# Nanobody variants against a phage tail assembly protein

The target is a phage tail assembly protein.

Target sequence: MTERTTETEITFMHPFHLKSLSEPLEAGTYRLVVDEELIEGLSFTAYRRVATHLELPAISVAMTRRQFLQVSSAEIDEALVRDAANMDAGAQ

Starting nanobody (VHH), numbered sequentially rather than by an antibody scheme: EVQLVESGGGLVQPGRSLTLSCAASGFISSINVMGWYRQAPGKQRELVAAILSGATNYADSVKGRFTISRDNAKNSIYLQMNSLRPEDTALYYCAAILKYTPGLYWGQGTQVTVSS

Modelled complex:
């Protein structure tokens, strides 16, 4: 009742960096796992985000084990806007 | 399908300001990053500014002069361009980047000309 987990996919078109890792991650589509909990005491239903994880490696990469890296939504958003700086077919 | 419609381009004098607008329509739930790119004659298209939620990224040449903003209720982004210079003359394109697949949607472009 009070908790939920949602999965979405995000795509990086170029290798990208996250602060928690020393090495860049490869371009590809990644699964983003968001854990939320119900906000009590409101007149309407609302959830707060309590954890966000990026599943590694990218979905297309076959692996026997997958890792979940805790990230913030701000960090992911910043990485995506940096990825946009390299956005066009082969221009950069 | 996503459609982007730009407006606000024109001829302005150096030192003046201009605001570009871009409205998105169609399959807007798939849009993640939106941004402005520009292409001057004889040059490569370059990022001017990009936005997602509270995160922004600006080209060094426009930092402090240009501001990108987003109105999610109107599915629109804006580029406030202050202290315009002749070097800002270019065709400005709105772009949308999708959440789930590699894909980029471009507007038709709006011309900005900075000249006395």
């Amino acid at each position: 009742m009070t908790e939920r987990t949602t999965e979405t996919e995000i795509t990086f078109m170029h290798p990208f960096h996250l602060k928690s890792l020393s090495e860049p991650l490869e371009a590809g589509t990644y699964r983003l796992v968001v854990d939320e909990e119900l906000i009590e005491g409101l007149s309407f239903t609302a959830y707060r985000r309590v954890a966000t994880h990026l599943e590694l490696p990218a979905i297309s990469v076959a692996m026997t084990r997958r890792q979940f890296l805790q990230v913030s939504s701000a960090e992911i958003d910043e990485a995506l806007v940096r990825d946009a700086a390299n956005m066009d077919a082969g221009a950069q | 399908e996503v459609q982007l419609v730009e407006s606000g381009g024109g001829l302005v004098q150096p030192g003046r300001s201009l605001t570009l607008s871009c409205a998105a329509s169609g399959f807007i739930s798939s849009i993640n990053v939106m941004g402005w790119y520009r292409q001057a004659p004889g040059k490569q298209r370059e990022l001017v500014a990009a936005i997602l939620s509270g995160a922004t990224n600006y080209a060094d040449s426009v930092k402090g002069r240009f501001t990108i903003s987003r109105d999610n209720a109107k599915n629109s982004i804006y580029l406030q361009m202050n202290s315009l210079r002749p070097e800002d003359t270019a065709l400005y394109y709105c772009a949308a980047i999708l959440k789930y697949t590699p894909g980029l949607y471009w507007g038709q472009g709006t011309q900005v000309t900075v000249s006395s």

All structures and changes in binding described here are computed predictions, not laboratory measurements.

## Ala55Tyr/Leu104Trp

Ala55Tyr/Leu104Trp underperforms the starting design in silico by a wide margin. In the starting binder, Ala55 of CDR2 nestles against the target's helical residues Asp77, Glu78 and Val81, while Leu104 of CDR3 rests on target Met87. Both mutations add a large aromatic ring, which may crowd the interface, but the variant cannot be placed reliably enough to tell. The starting design remains the incumbent, meaning the best so far.

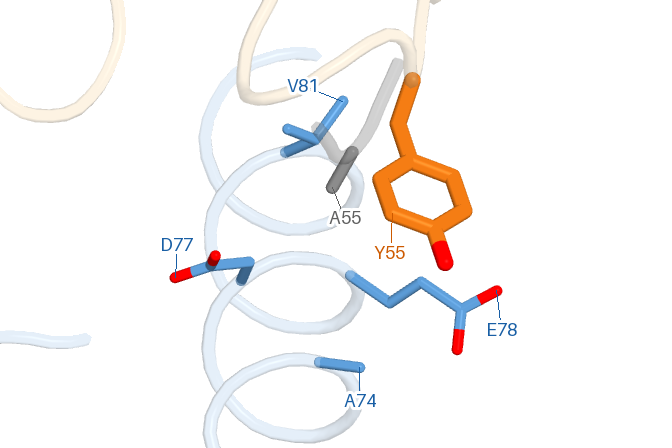
Ala55Tyr is shown near target Ala74, Asp77, Glu78 and Val81, with the old side chain gray, the new one orange and the target's residues blue. Here and below, any dashes link polar atoms that lie close in one sampled model; the text goes by what most predictions agree on, which may be fewer bonds.

## Ala55Leu

In silico, Ala55Leu heavily underperforms the incumbent. The binder's alanine meets target Asp77, Glu78 and Val81 with just a methyl group for a side chain. Leucine keeps the nonpolar character but needs much more room. Its contacts are uncertain, though a poor fit against the helix is a reasonable inference.

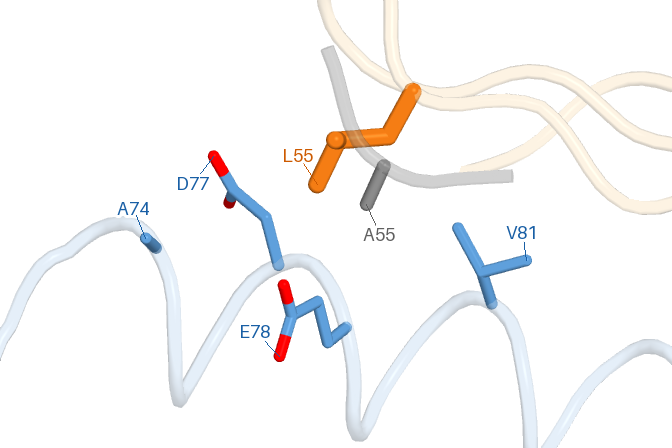
Ala55Leu is shown beside target Ala74, Asp77, Glu78 and Val81.

## Ile97Leu

The CDR3 mutation Ile97Leu greatly underperforms the incumbent in silico. Binder Ile97 lies against target Ala84, and leucine offers the same size and hydrophobicity with its branch one carbon farther out. No dependable arrangement of the complex emerges, and the known contacts do not explain why so modest a change costs so much.

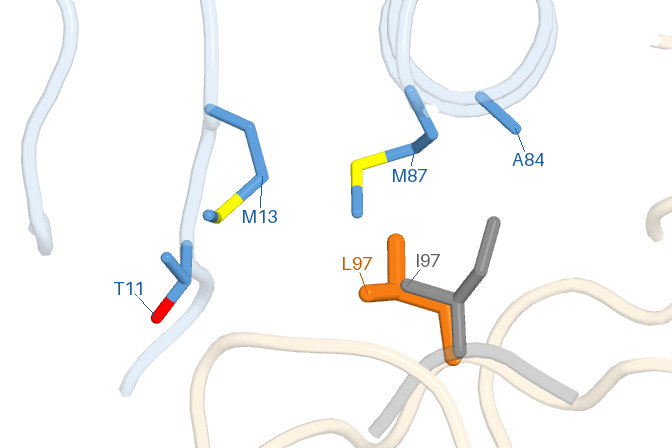
Ile97Leu appears among target Thr11, Met13, Ala84 and Met87.

## Val33Thr/Lys99Phe

Together, Val33Thr/Lys99Phe underperform the incumbent severely in silico. Binder Val33, in CDR1, makes a hydrophobic contact with target Leu80, and Lys99, in CDR3, shares a main-chain hydrogen bond with the target's strand residue Thr11. Threonine brings a hydroxyl to a nonpolar contact, while phenylalanine replaces a flexible, charged chain with a ring. Either could be harmful, and the variant's position on the target is unresolved.

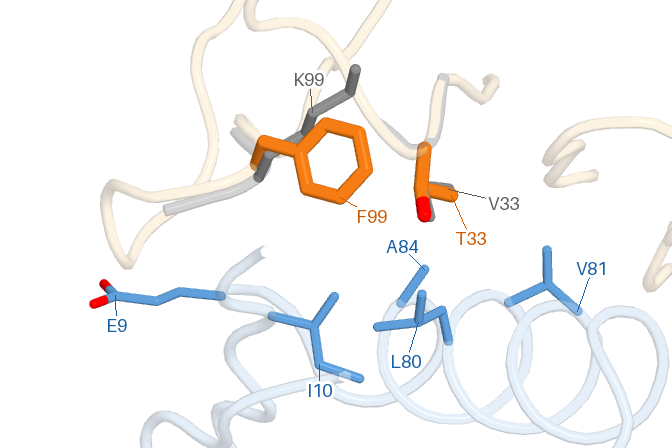
Val33Thr/Lys99Phe is laid onto the incumbent's pose, with target Glu9, Ile10, Leu80, Val81 and Ala84 drawn.

## Lys99Tyr

Lys99Tyr underperforms in silico, falling far behind the incumbent. The hydrogen bond between binder Lys99 and target Thr11 uses only backbone atoms, so tyrosine could in principle keep it, yet the variant has no clear placement. Lysine's charge may suit the nearby target Glu9, or a ring may be hard to accommodate beside the strand.

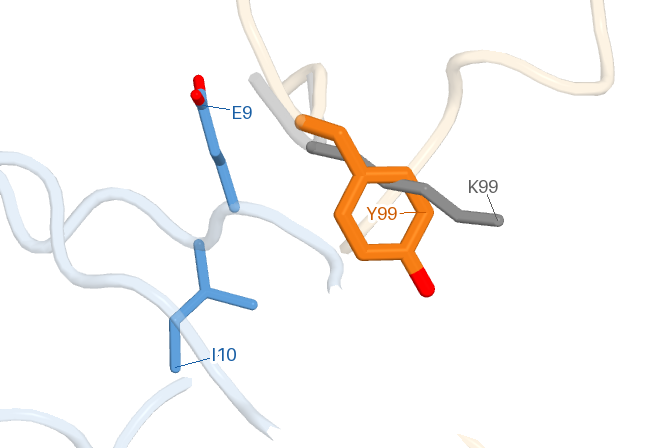
Lys99Tyr is overlaid on the incumbent's pose next to target Glu9 and Ile10.

## Thr56His/Lys99Phe

With Thr56His/Lys99Phe, the binder markedly underperforms the incumbent in silico. Its Thr56, in CDR2, only grazes target Val81, whereas its Lys99 pairs with the backbone of target Thr11. The new contacts cannot be read with confidence. Every variant with an aromatic residue at 99 fares very poorly, which casts suspicion on phenylalanine without clearing histidine.

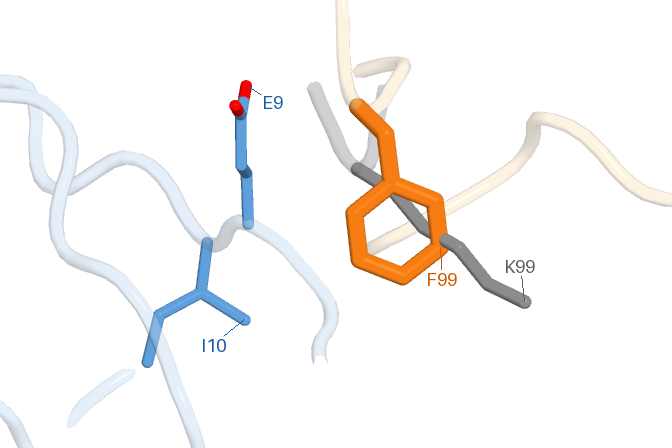
Lys99Phe is superimposed on the incumbent's pose near target Glu9 and Ile10.

## Leu52His

The CDR2 variant Leu52His underperforms the incumbent in silico. Binder Leu52 leans on target Asp77 and Leu80, about a helical turn apart. Histidine is flatter and more polar, so it may cover this patch less well, although the modelled complex is too uncertain to show where it sits.

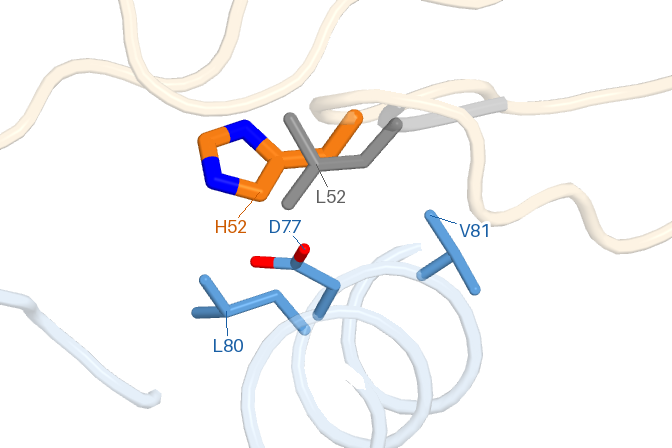
Leu52His is drawn with target Asp77, Leu80 and Val81.

## Asn57Phe/Ile97Arg

Compared with the incumbent, Asn57Phe/Ile97Arg underperforms in silico. Binder Asn57, in CDR2, both touches target Val81 and hydrogen-bonds to its backbone, and binder Ile97 contacts target Ala84. A phenylalanine side chain cannot form that bond, and arginine brings a long, charged group to a nonpolar contact. Without a trustworthy structure, neither explanation can be preferred.

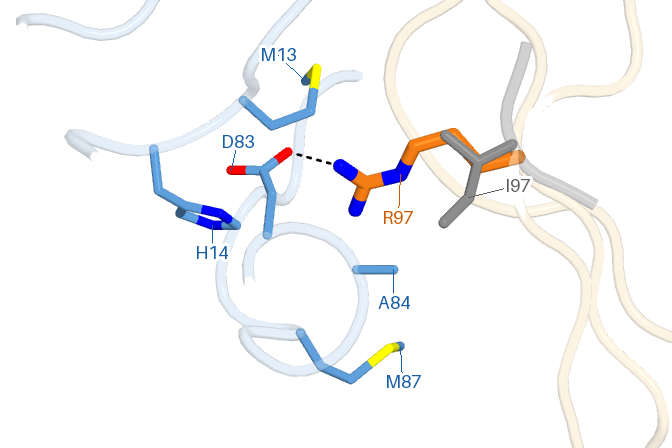
Ile97Arg is shown with target Met13, His14, Asp83, Ala84 and Met87.

## Ala55Tyr

On its own, Ala55Tyr underperforms the incumbent by a large margin in silico. It gives no reliable binding geometry to compare with alanine's close fit against target Asp77, Glu78 and Val81. Tyrosine is thus damaging even without Leu104Trp. Taken with Ala55Leu, the result suggests that binder position 55 has little room to spare.

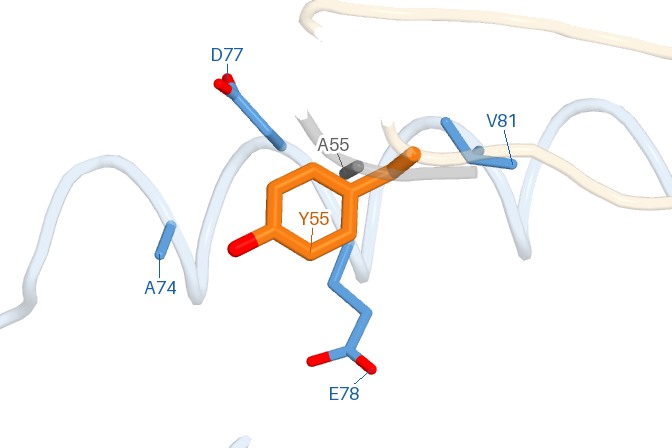
Ala55Tyr appears alongside target Ala74, Asp77, Glu78 and Val81.

## Thr56Gln

Thr56Gln underperforms the incumbent in silico. Binder Thr56 has only a glancing contact with target Val81, and glutamine's contacts are undetermined, so the interface offers little explanation. The short, branched threonine might help shape CDR2 between Ala55 and Asn57.

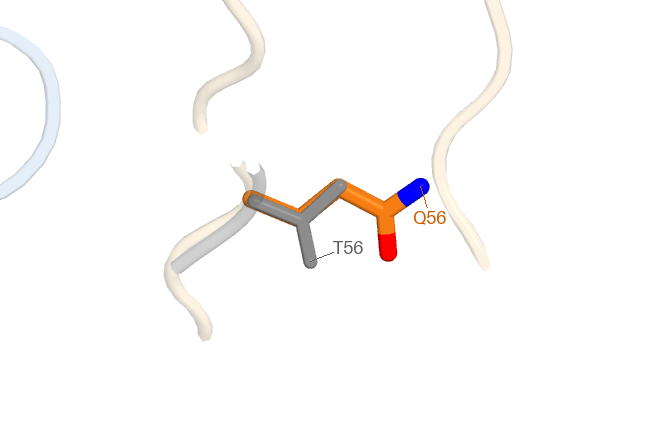
Thr56Gln is shown with no target residue close enough to be drawn.

## Asn32Ile/Leu52His

The double mutation Asn32Ile/Leu52His strongly underperforms the incumbent in silico. Binder Asn32, in CDR1, brushes target Leu80, while Leu52 sits against target Asp77 and Leu80. The variant has no convincing position on the target. Its deficit exceeds that of Leu52His alone, suggesting that isoleucine at 32 adds a cost in this background, perhaps by altering the loop.

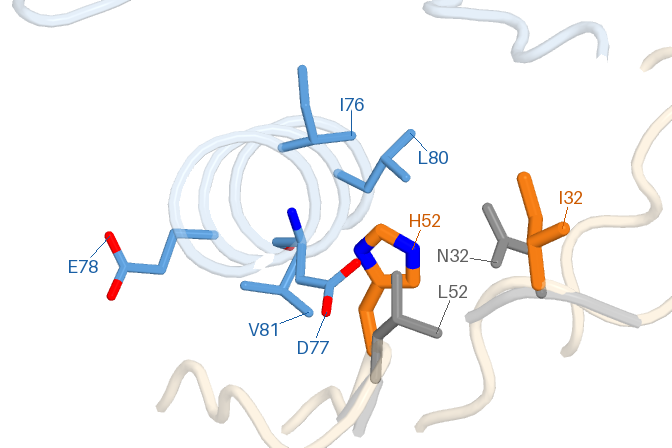
Asn32Ile/Leu52His is laid onto the incumbent's pose beside target Ile76, Asp77, Glu78, Leu80 and Val81.

## Ile97Asp

In silico, Ile97Asp underperforms the incumbent by a long way. Binder Ile97 supplies a hydrophobic surface to target Ala84. Burying aspartate there would mean stripping water from a charged group, a plausible penalty, although the prediction does not settle how this variant would dock.

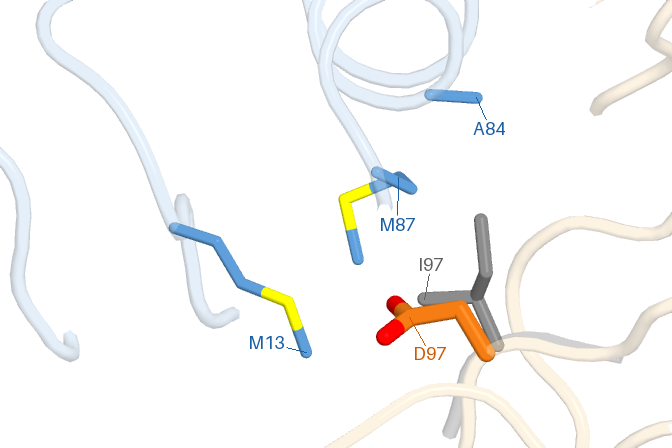
Ile97Asp is overlaid on the incumbent's pose among target Met13, Ala84 and Met87.

## Asn57Arg/Ile97Met

The incumbent outperforms Asn57Arg/Ile97Met in silico. Arginine can donate hydrogen bonds but may be too long to reproduce the one from binder Asn57 to the backbone of target Val81. Methionine keeps binder position 97 hydrophobic, but is more flexible than the isoleucine that meets target Ala84. The new contacts are uncertain, and the two effects cannot be separated.

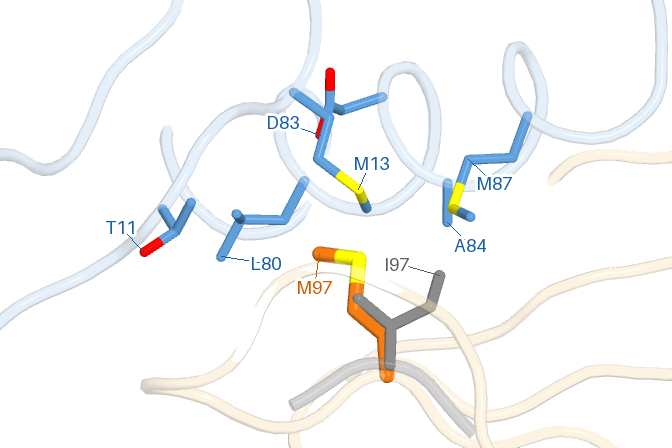
Ile97Met is drawn with target Thr11, Met13, Leu80, Asp83, Ala84 and Met87.

## Asn57Asp

Asn57Asp sharply underperforms the incumbent in silico. Aspartate is nearly the shape of asparagine but lacks the amide group that can donate a hydrogen bond to the backbone of target Val81. It also adds negative charge near a helix bearing target Asp77 and Glu78. Either effect could account for the result, though no credible complex is available to check.

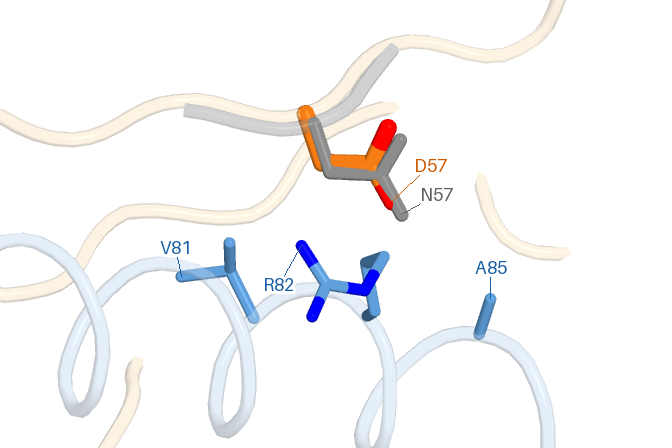
Asn57Asp is superimposed on the incumbent's pose near target Val81, Arg82 and Ala85.

## Tyr100Val

The CDR3 mutation Tyr100Val outperforms the incumbent in silico. Like tyrosine, valine lies against target Glu9 and uses its backbone to hydrogen-bond with target Thr11, so the ring appears dispensable. Elsewhere, binder Ser53 loses its hydrogen bond to target Asp77. These contacts do not explain the gain, although a smaller residue may sit more easily beside the strand. Tyr100Val is carried forward in the new incumbent.

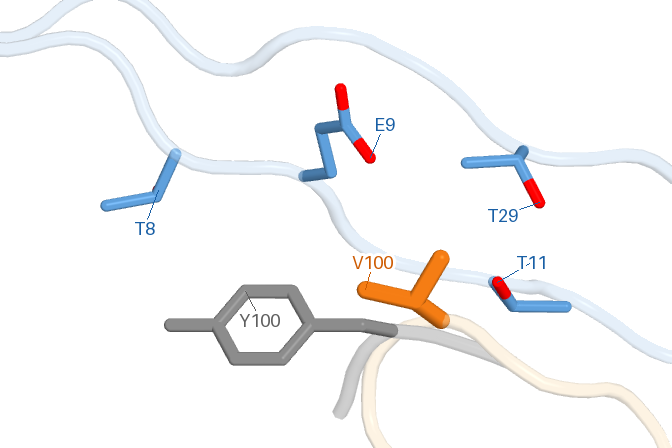
Tyr100Val is shown beside target Thr8, Glu9, Thr11 and Thr29.

## Leu104Val

Added to Tyr100Val, Leu104Val outperforms the incumbent in silico. Binder Leu104 rests on target Met87, whereas the shorter valine only skims target Met13, Ala91 and Gln92. Lighter contact is no obvious reason for improvement, but reduced bulk might let CDR3 settle more comfortably. The incumbent now carries Tyr100Val/Leu104Val.

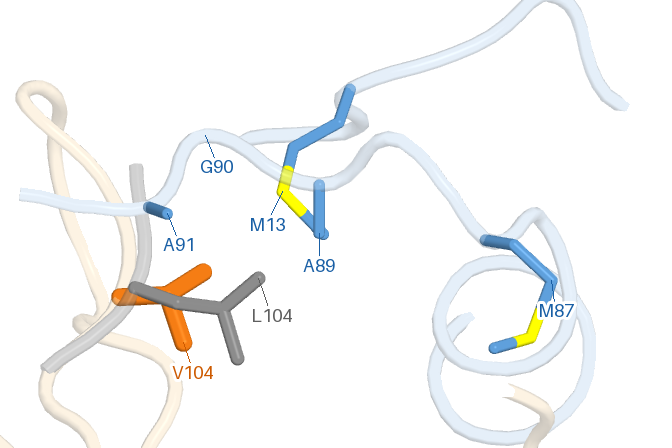
Leu104Val appears with target Met13, Met87, Ala89, Gly90 and Ala91.

## Asn57Met

Asn57Met greatly underperforms this incumbent in silico. Methionine keeps the contact with target Val81 and extends to Arg82 and Ala85, but gives up asparagine's hydrogen bond to the Val81 backbone. Binder Val33 also gains contact with target Ala84, while binder Ala50 parts from target Val81. The broader contact apparently fails to compensate for the lost bond and the altered fit along the helix, so Asn57 stays.

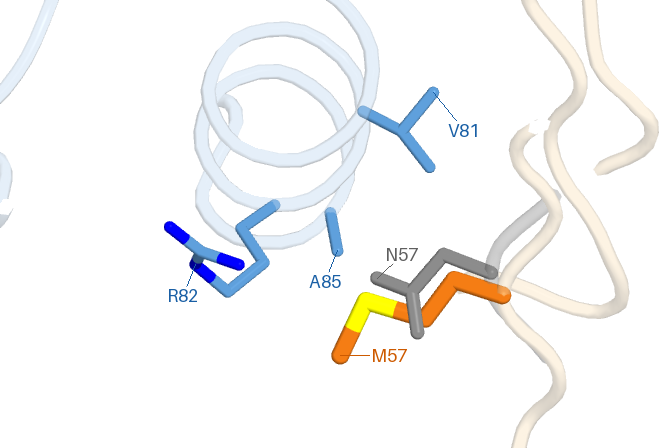
Asn57Met is drawn against target Val81, Arg82 and Ala85.

## Ile97Leu/Val100Ser

In silico, Ile97Leu/Val100Ser outperforms the incumbent. At binder position 97, isoleucine contacts target Met13 and Ala84 in this background, and leucine contacts Ala84 and Met87. At position 100, serine retains valine's contact with target Glu9, adds a hydrogen bond to it, and bonds through its own backbone to target Thr29.

The new polar contacts are an attractive explanation, especially as Ile97Leu alone does so poorly in the starting design. However, CDR3 now differs at other positions and serine is never tested alone, so the credit belongs to the pair. Both mutations join the incumbent.

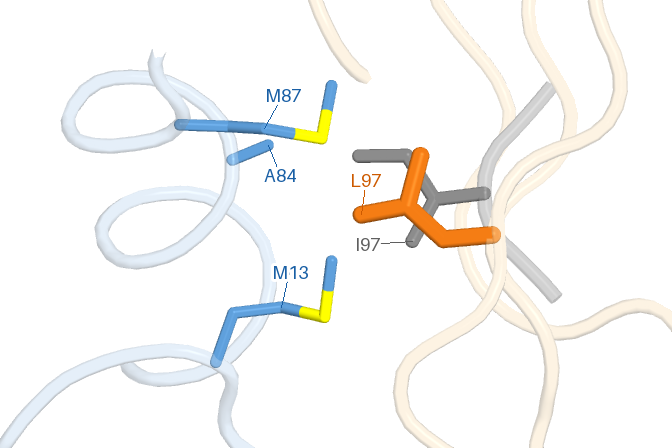
Ile97Leu is shown among target Met13, Ala84 and Met87.

## Asn32Arg/Ser100Lys

Asn32Arg/Ser100Lys underperforms the incumbent heavily in silico. Binder Asn32 makes faint contact with target Ile10 and Leu80, and arginine presses more fully on Leu80. Lysine at binder position 100 has a backbone hydrogen bond to target Thr11 but loses serine's interactions with target Glu9 and Thr29. Despite the opposite charges, no salt bridge to Glu9 appears. Those losses may drive the result, though arginine could contribute, and neither mutation is kept.

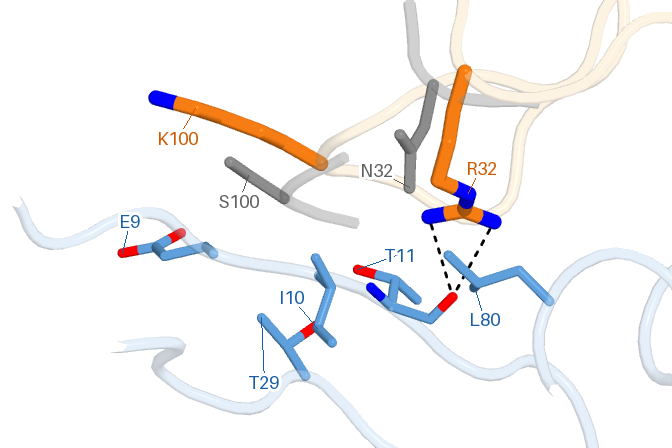
Asn32Arg/Ser100Lys is drawn with target Glu9, Ile10, Thr11, Thr29 and Leu80.

## Ile97Leu/Tyr100Ser/Leu104Val

The best design overall differs from the start by Ile97Leu/Tyr100Ser/Leu104Val and far outperforms it in silico. Its interface is predicted with moderate confidence.

Final sequence: EVQLVESGGGLVQPGRSLTLSCAASGFISSINVMGWYRQAPGKQRELVAAILSGATNYADSVKGRFTISRDNAKNSIYLQMNSLRPEDTALYYCAALLKSTPGVYWGQGTQVTVSS

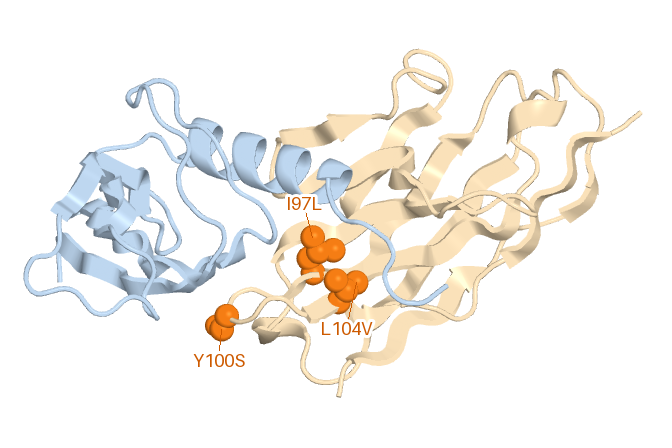
The whole final complex is shown with the target pale blue, the binder pale orange and the side chains changed by Ile97Leu/Tyr100Ser/Leu104Val as orange spheres.

## What this target wants from a binder

Along the target's helical surface from Asp77 to Ala85, the predictions favor a close, mostly nonpolar fit. Binder Val33 and Leu52 cover target Leu80, binder Ala50 and Ala55 meet target Val81, and framework Leu47 meets target Ala85. Position 55 does best when small, and 52 prefers leucine to histidine. Binder Asn57 and framework Tyr37 hydrogen-bond to the target backbone at Val81 and Ala84, respectively, and every variant replacing Asn57 underperforms.

At the target's strand, the predictions favor backbone hydrogen bonds from CDR3. Binder Lys99 pairs with target Ile10 and Thr11, binder Thr101 bonds to Thr11, and binder Pro102 lies against target Thr11 and Met13. A compact residue suits position 100, where serine, introduced together with Leu97, engages target Glu9 and Thr29.

Around target Met87, the favored design gathers the hydrophobic side chains of binder Tyr37, Leu97, Val104 and Trp106, with Val104 now making real contact. Valine is preferred to leucine at 104, while the choice between isoleucine and leucine at 97 may depend on the rest of the loop.

The predictions argue against bulk at 55, aromatic rings at 99, aspartate at 57 or 97, glutamine at 56, and trading the Asn57 hydrogen bond for more nonpolar contact. Substitutions at 32 and lysine at 100 also look unfavorable, though that evidence comes only from double mutations.